# Mutating a nanobody against a CYTH domain protein

The target is a CYTH domain-containing protein from Planctomycetota.

Target sequence: MSAEIERVYLLRALPTPLPHGEVWRIDQGYLPLAPVAPYQLEGRLRRITHSDGSIEHIHTIKSGIGLVRQEIERSIDPETFAREWPRTIGRRLEKVRTRISVGDRLWEIDQFTQIPLVLAECELPSTDAPLDIPDWLAPFIVREVTEEPAFRNAELALRSGLLTGQ

Starting nanobody, numbered sequentially along the chain: EVQLQASGGGFVQPGGSLRLSCAASGSISDILIMGWFRQAPGKEREFVSAIFLEVDGGSYYADSVKGRFTISRDNSKNTVYLQMNSLRAEDTATYYCAPVESLLRADEYDYWGQGTQVTVSS

Backbone model:
């Protein structure tokens, strides 16, 4: 288990120009509470498609809201992913993530493909670490939403499922 | 704390039009997605339309109303509208406006209010 410390910002649009970075295509879905371990998982499933076409399947359990969250993350094989993925119907999202290094910080710009949201996220080494907003990003920030539960990916997945029927 | 008031219902002939209004008293800055929902007697409440409040281009419609209904907003008045054209008997229902979260989390708090009645009589 590790703590995730991050700040999240709502953007009015995808920054233009967007600096070059590693691009991930992400399909992710959220499992209902699982009554029977170990063959039914809880938490989040994520499929990452990298720019070279390689695919990772990841299972994550997160807890907490806001700046600091606890998580356990592991790779899973494609068979396990395929078996569990149907349980995420109605709780899925799709996004394109661009990962941009700025000094010792990694900014992740998530453009959701089914809903009109763009978020910027930056993981921090500690809760009081300073964070400078890059000049290419600042004009696009509407506000910081780190503490707003409505912008958690799990909540966005539910809304996306409702709005799109997925 | 925000209070939402749906209005503009009434009686209309098939093929007619109505415009519903959802006025907010208080700040809507914490509401990401405002929705219109409807409930006919003996049926479950169903999604009709939704609009994203803080970003451009985010309007959504149930298949049954697509092309006939248009959701819009006027940020200067804290008001969301539902323009309903080509009305049919099956559109008869009480219409409600609420954050989309209210359909997903009805047991935590209730924005549904009284709603506004739309009756399409043939």
């Amino acid at each position: 288990m590790s703590a995730e410390i991050e700040r999240v910002y709502l953007l009015r649009a995808l920054p233009t120009p967007l600096p070059h970075g590693e691009v991930w295509r992400i399909d992710q879905g959220y499992l209902p509470l699982a009554p029977v371990a170990p063959y039914q998982l809880e938490g989040r499933l994520r499929r990452i498609t990298h720019s070279d076409g390689s695919i990772e399947h990841i299972h994550t359990i997160k807890s907490g809201i806001g700046l600091v969250r606890q998580e356990i993350e592991r790779s899973i094989d494609p068979e396990t992913f395929a078996r569990e993925w149907p349980r995420t119907i109605g709780r899925r999202l799709e996004k394109v993530r661009t990962r941009i290094s700025v000094g010792d910080r990694l900014w992740e710009i998530d453009q959701f493909t089914q809903i009109p949201l763009v978020l910027a996220e930056c993981e921090l080494p500690s809760t009081d670490a300073p964070l400078d907003i890059p000049d290419w990003l600042a004009p696009f920030i509407v506000r910081e939403v780190t503490e707003e539960p409505a912008f958690r990916n799990a909540e966005l997945a539910l809304r996306s499922g409702l709005l799109t029927g997925q | 704390e925000v209070q939402l008031q749906a209005s503009g219902g009434g009686f209309v002939q098939p093929g007619g039009s109505l415009r519903l209004s959802c006025a907010a008293s208080g700040s809507i800055s914490d509401i990401l997605i405002m929705g219109w929902f409807r409930q006919a007697p003996g049926k479950e409440r169903e999604f009709v339309s939704a609009i994203f409040l803080e970003v451009d281009g985010g309007s959504y419609y149930a298949d049954s109303v697509k092309g006939r209904f248009t959701i819009s907003r006027d940020n200067s008045k804290n008001t969301v509208y539902l323009q309903m054209n080509s009305l049919r008997a099956e559109d008869t229902a009480t219409y409600y406006c609420a954050p989309v979260e209210s359909l997903l989390r009805a047991d935590e708090y209730d924005y549904w209010g009284q709603g506004t009645q739309v009756t399409v009589s043939s």

All structures and binding effects described here are computed, and none has been measured.

## Candidate 1: D56A + R105S

The nanobody's Asp56, in CDR2, grazes the target's Pro116, while Arg105, in CDR3, forms a salt bridge with the target's Glu155. Shortening and neutralizing both puts the candidate far behind the starting design in the prediction, with no reliable pose. The missing salt bridge is a plausible cause, although the two mutations cannot be separated.

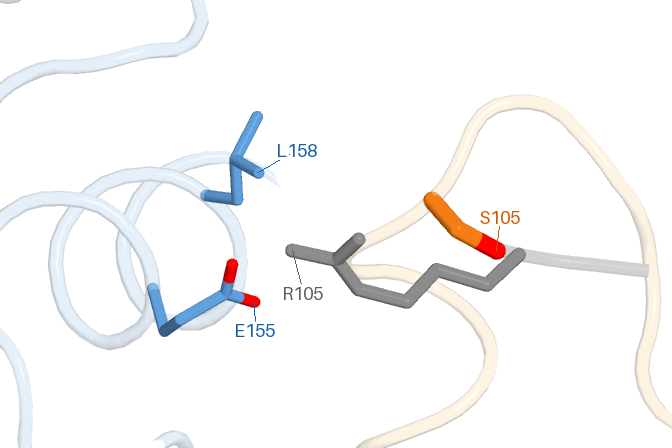
R105S overlaid on the earlier pose near the target's Glu155 and Leu158, with the old side chain gray, the new one orange and target residues blue. Each close-up shows one of several predicted models, with close polar atoms joined by dashes; the text counts only contacts that most of the models share.

## Candidate 2: E54M

Glu54, in CDR2, rests against the target's Leu10 and pairs with its Arg143. Methionine here comes out ahead in the prediction, and the candidate becomes the current lead. Met54 gives up the salt bridge but contacts the target's Leu10, Arg143 and Phe151. This partly hydrophobic patch may suit an uncharged side chain better than a carboxylate, which is costly to strip of water.

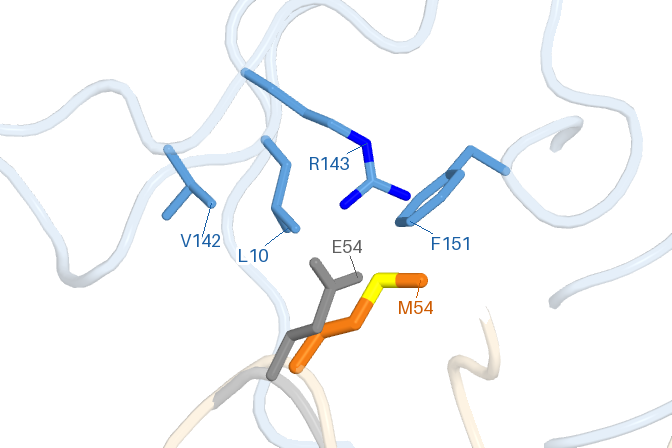
E54M with the target's Leu10, Val142, Arg143 and Phe151.

## Candidate 3: M54H + D56E

Histidine replaces the methionine lying against the target's Leu10, Arg143 and Phe151, and Asp56, at the edge of the target's Pro116, is lengthened. The pair comes out ahead in the prediction and is carried forward.

His54 finds no consistent partner, and Glu56 still only skims Pro116. Elsewhere, the nanobody's Ile33 reaches the target's Leu163, while its Tyr60 leaves Pro116. These contacts do not readily explain the gain.

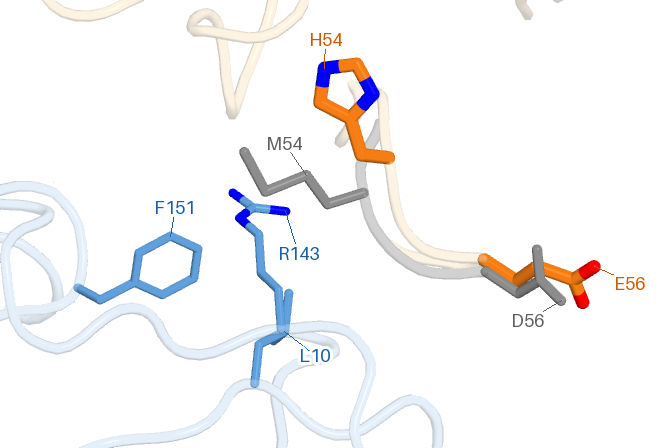
M54H + D56E with the target's Leu10, Arg143 and Phe151.

## Candidate 4: L32A + G57N

Leu32, in CDR1, leans on the target's Phe151, and Gly57, in CDR2, brushes its Pro116. This candidate falls far behind the current lead in the prediction, and its placement is uncertain. Asparagine may crowd the loop or restrict a bend that glycine allows, but the smaller residue at 32 could also contribute.

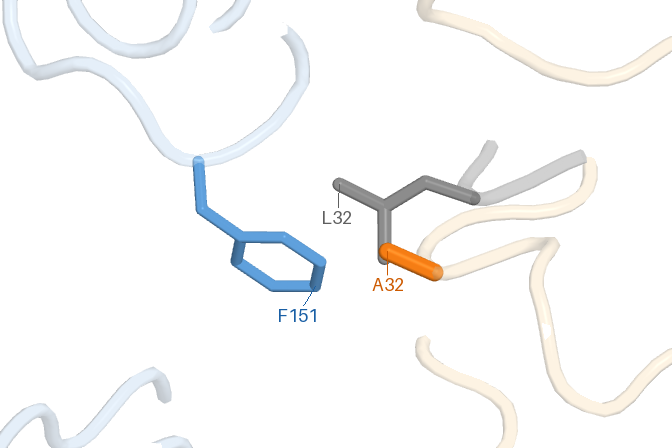
L32A beside the target's Phe151.

## Candidate 5: F52W

Phe52, in CDR2, sits among the target's hydrophobic Ile115, Pro116, Leu117 and Leu163. With tryptophan, the design comes out far behind in the prediction.

Trp52 keeps all those partners except Leu163. The nanobody's Leu32 gains the target's Ala150, and its Phe47 loses the target's Leu162. Such modest changes hardly account for the drop, though the larger ring may fit less comfortably.

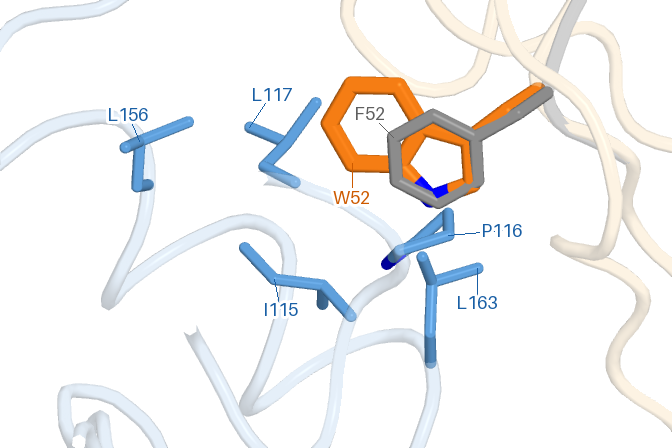
F52W among the target's Ile115, Pro116, Leu117, Leu156 and Leu163.

## Candidate 6: F52V + G58S

Valine replaces Phe52 in the same hydrophobic cluster, and serine replaces Gly58, a CDR2 residue in light contact with the target's Pro116. The prediction leaves this pair far behind, without a dependable pose. Valine probably cannot fill the ring's space, and serine may also constrain the loop.

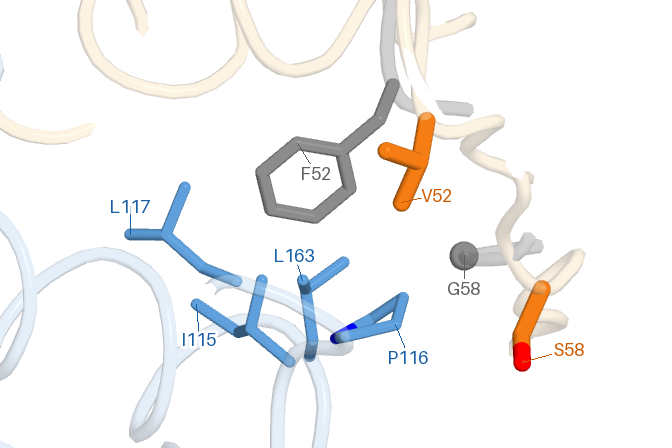
F52V + G58S with the target's Ile115, Pro116, Leu117 and Leu163.

## Candidate 7: I33E

Ile33, in CDR1, lies against Arg159 and Leu163 on a target helix. Glutamate comes out far behind in the prediction, and no clear binding mode emerges. In this version of the loop, an acid near the arginine apparently cannot make up for the lost hydrophobic contact.

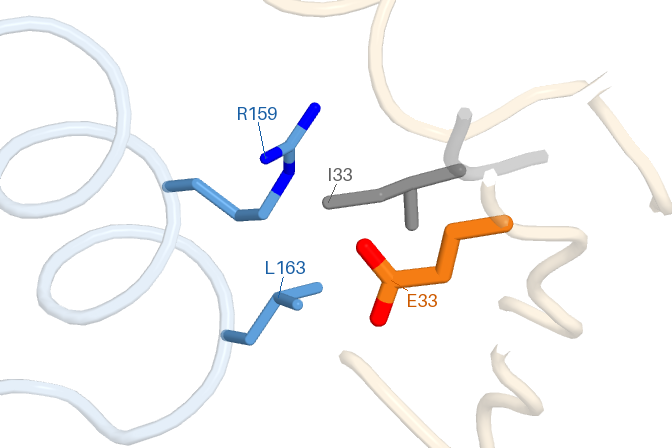
I33E near the target's Arg159 and Leu163.

## Candidate 8: L32A + I33E

Two CDR1 mutations now meet, at Leu32, which touches the target's Phe151, and Ile33, which touches its Arg159 and Leu163. Together they come out ahead in the prediction, giving a new lead.

The pose shifts. Ala32 still contacts Phe151, and Glu33 forms a salt bridge with Arg159. The nanobody's Glu56 settles against the target's Arg12, with a hydrogen bond between their backbones, and its Tyr60 regains the target's Pro116. Meanwhile its Phe47 and Phe52 lose Leu163, and its Val55 loosens from the target's Leu117.

Since I33E alone fell far behind, its effect depends on its neighbor. The smaller alanine probably leaves room for a pose in which the glutamate reaches Arg159.

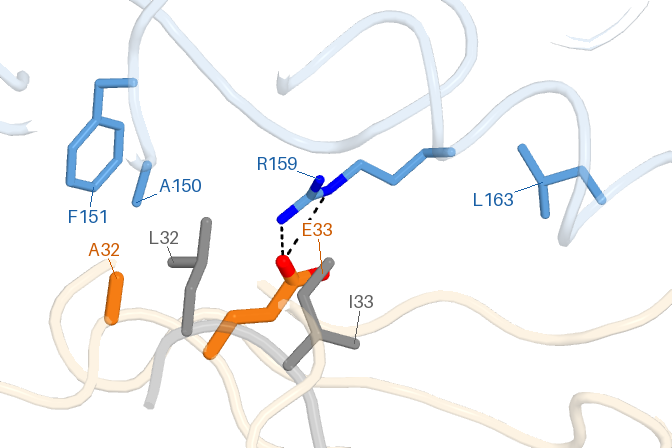
L32A + I33E with the target's Ala150, Phe151, Arg159 and Leu163.

## Candidate 9: F52D + E56W

In the current lead, Phe52 covers the target's Ile115, Pro116 and Leu117, and Glu56 adjoins its Arg12. Aspartate and tryptophan at these positions land far behind in the prediction, with no trustworthy pose. A charge on the hydrophobic patch is likely costly, and the bulky tryptophan may add crowding.

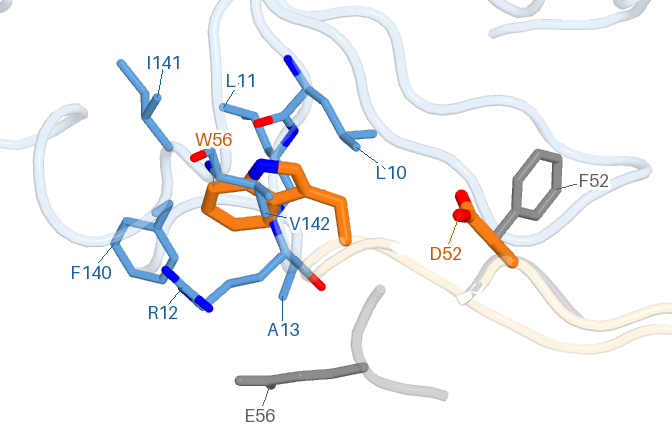
F52D + E56W overlaid on the earlier pose, with target residues including Leu10, Arg12 and Val142.

## Candidate 10: V55Y + L104E

Val55, in CDR2, lightly touches the target's Leu10, Leu11, Arg12, Pro116 and Leu117. Leu104, in CDR3, nestles against the target's helical Leu158 and Leu162. The double mutant comes out far behind in the prediction and cannot be placed reliably. Tyrosine may be too large for its surroundings, while glutamate is a poor chemical match for leucines; either could be responsible.

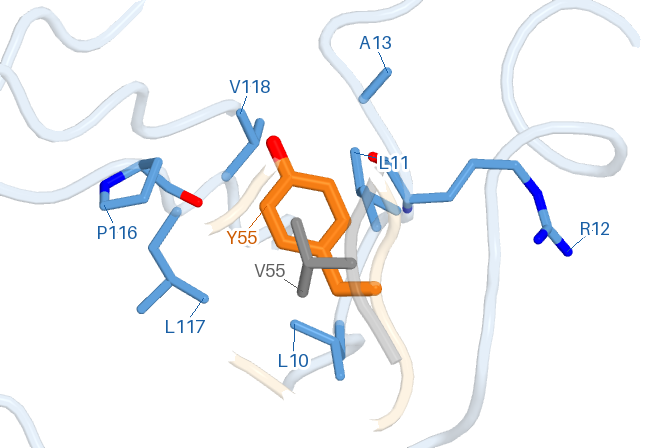
V55Y overlaid on the earlier pose, with target residues including Leu10, Arg12, Pro116 and Leu117.

## Candidate 11: E33Q + G58E

This pair removes the charge from Glu33, the partner of the target's Arg159, and adds one at Gly58, which skims the target's Pro116. In the prediction it trails far behind, and its pose is unresolved. The new acid apparently cannot substitute for the old one, and it may disturb CDR2 as well.

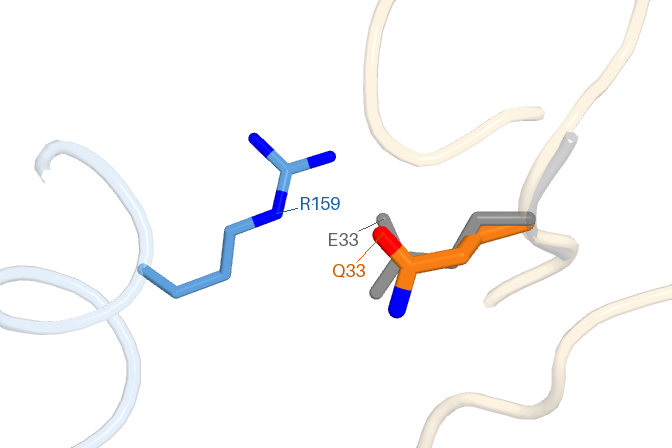
E33Q overlaid on the earlier pose beside the target's Arg159.

## Candidate 12: E33G + G58D

Here Glu33 loses the whole side chain that pairs with the target's Arg159, and Gly58, beside the target's Pro116, becomes aspartate. The candidate comes out far behind in the prediction.

The nanobody adopts a different pose, in which Gly33 has no stable contact and Asp58 forms the salt bridge with Arg159. Reaching the same partner from another loop may come at the expense of the overall fit.

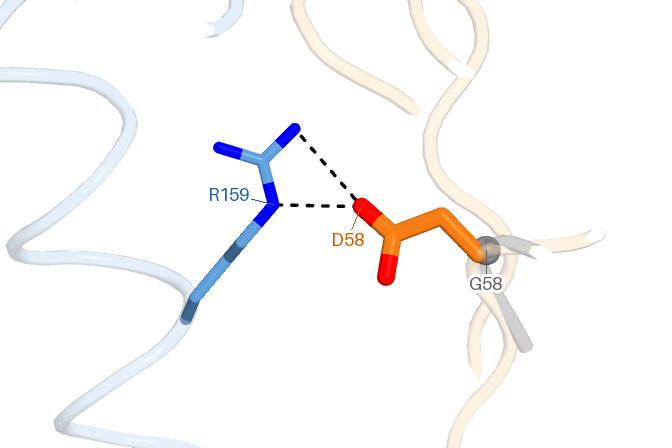
G58D beside the target's Arg159, with the old binder overlaid on the new pose.

## Candidate 13: E56G + L103V

Glu56 lies against the target's Arg12 and hydrogen-bonds to its backbone, while Leu103, in CDR3, has no lasting target contact in the current lead. Shrinking both brings the candidate out ahead in the prediction, and it takes over as lead.

Gly56 only grazes Arg12, and Val103 remains without a partner. However, the nanobody's His54 now meets the target's Leu10, and its Leu104 reaches the target's Arg159. The smaller residues may let their neighbors settle closer, though neither mutation can be credited individually.

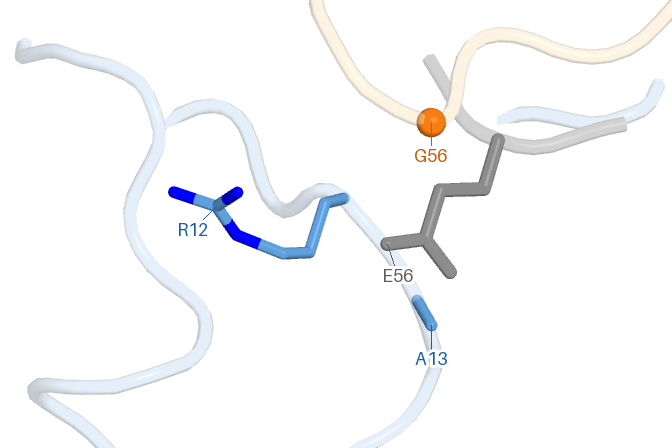
E56G near the target's Arg12 and Ala13.

## Candidate 14: E33Q

Glu33, still paired with the target's Arg159, becomes glutamine with no accompanying mutation. The prediction places this candidate far behind, with no convincing pose. Glutamine has nearly the same shape but no charge, which strongly suggests that the salt bridge helps hold this arrangement.

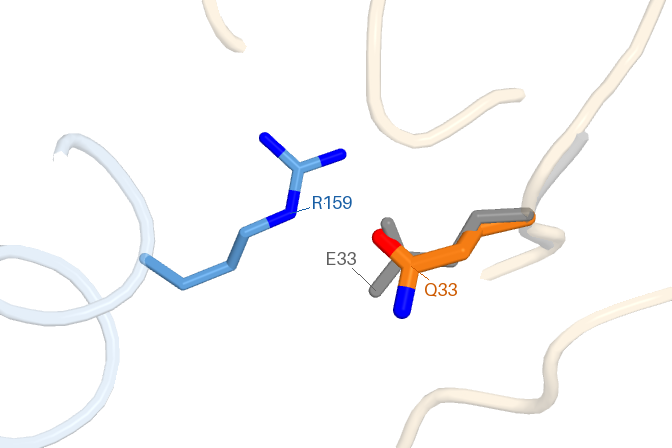
E33Q overlaid on the earlier pose next to the target's Arg159.

## Candidate 15: F52L

Phe52 now touches the target's Ile115, Pro116, Leu117 and Phe151. Leucine comes out far behind in the prediction and leaves the pose uncertain. Hydrophobicity alone seems insufficient: taken with the tryptophan result, this points to a site that fits the size and flat shape of a phenyl ring.

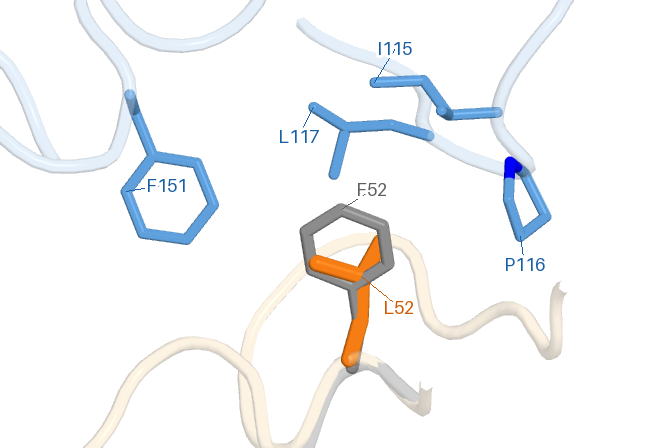
F52L overlaid on the earlier pose among the target's Ile115, Pro116, Leu117 and Phe151.

## The final design

Candidate 13 is the best overall, coming out far ahead of the starting nanobody in the prediction, with a confidently modelled interface. It carries L32A + I33E + E54H + D56G + L103V.

Final sequence: EVQLQASGGGFVQPGGSLRLSCAASGSISDIAEMGWFRQAPGKEREFVSAIFLHVGGGSYYADSVKGRFTISRDNSKNTVYLQMNSLRAEDTATYYCAPVESVLRADEYDYWGQGTQVTVSS

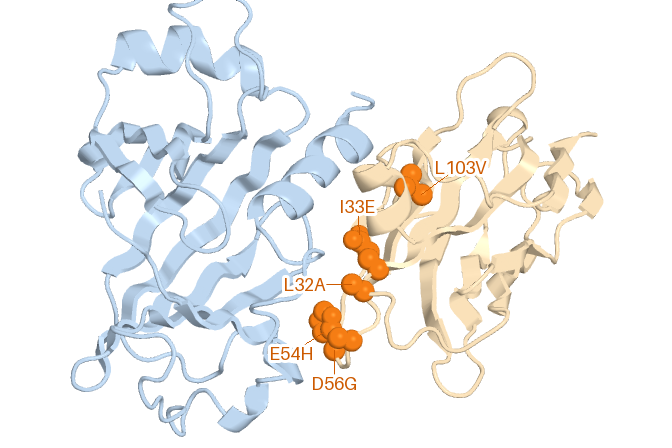
The final complex, with the target pale blue, the nanobody pale orange and side chains that differ from the start as orange spheres.

## What this target wants from a binder

The predictions favor a hydrophobic center supported by two salt bridges. The nanobody's Phe52 covers the target's Ile115, Pro116, Leu117 and Phe151, and every candidate replacing it falls far behind. Framework residues extend this surface, with Tyr60 on the target's Ile115, Pro116 and Leu163, and Phe47 on its Leu162, although neither was mutated.

Along the target's helix, the predictions favor glutamate at nanobody position 33 for Arg159, provided a small residue such as alanine occupies position 32. Leu104 supplies a nonpolar partner for the target's Leu158 and Leu162, and Arg105 a positive charge for its Glu155, though both were tested only in double mutants. Position 54 does well with methionine or histidine near the target's Leu10, and the best design has glycine at 56 and valine at 103.

The predictions argue against resizing Phe52, neutralizing Glu33 or moving its charge to position 58. More tentatively, since the evidence comes from paired mutations, they also discourage charges on the hydrophobic patches, bulky aromatics at 55 or 56, and replacing the glycines at 57 and 58.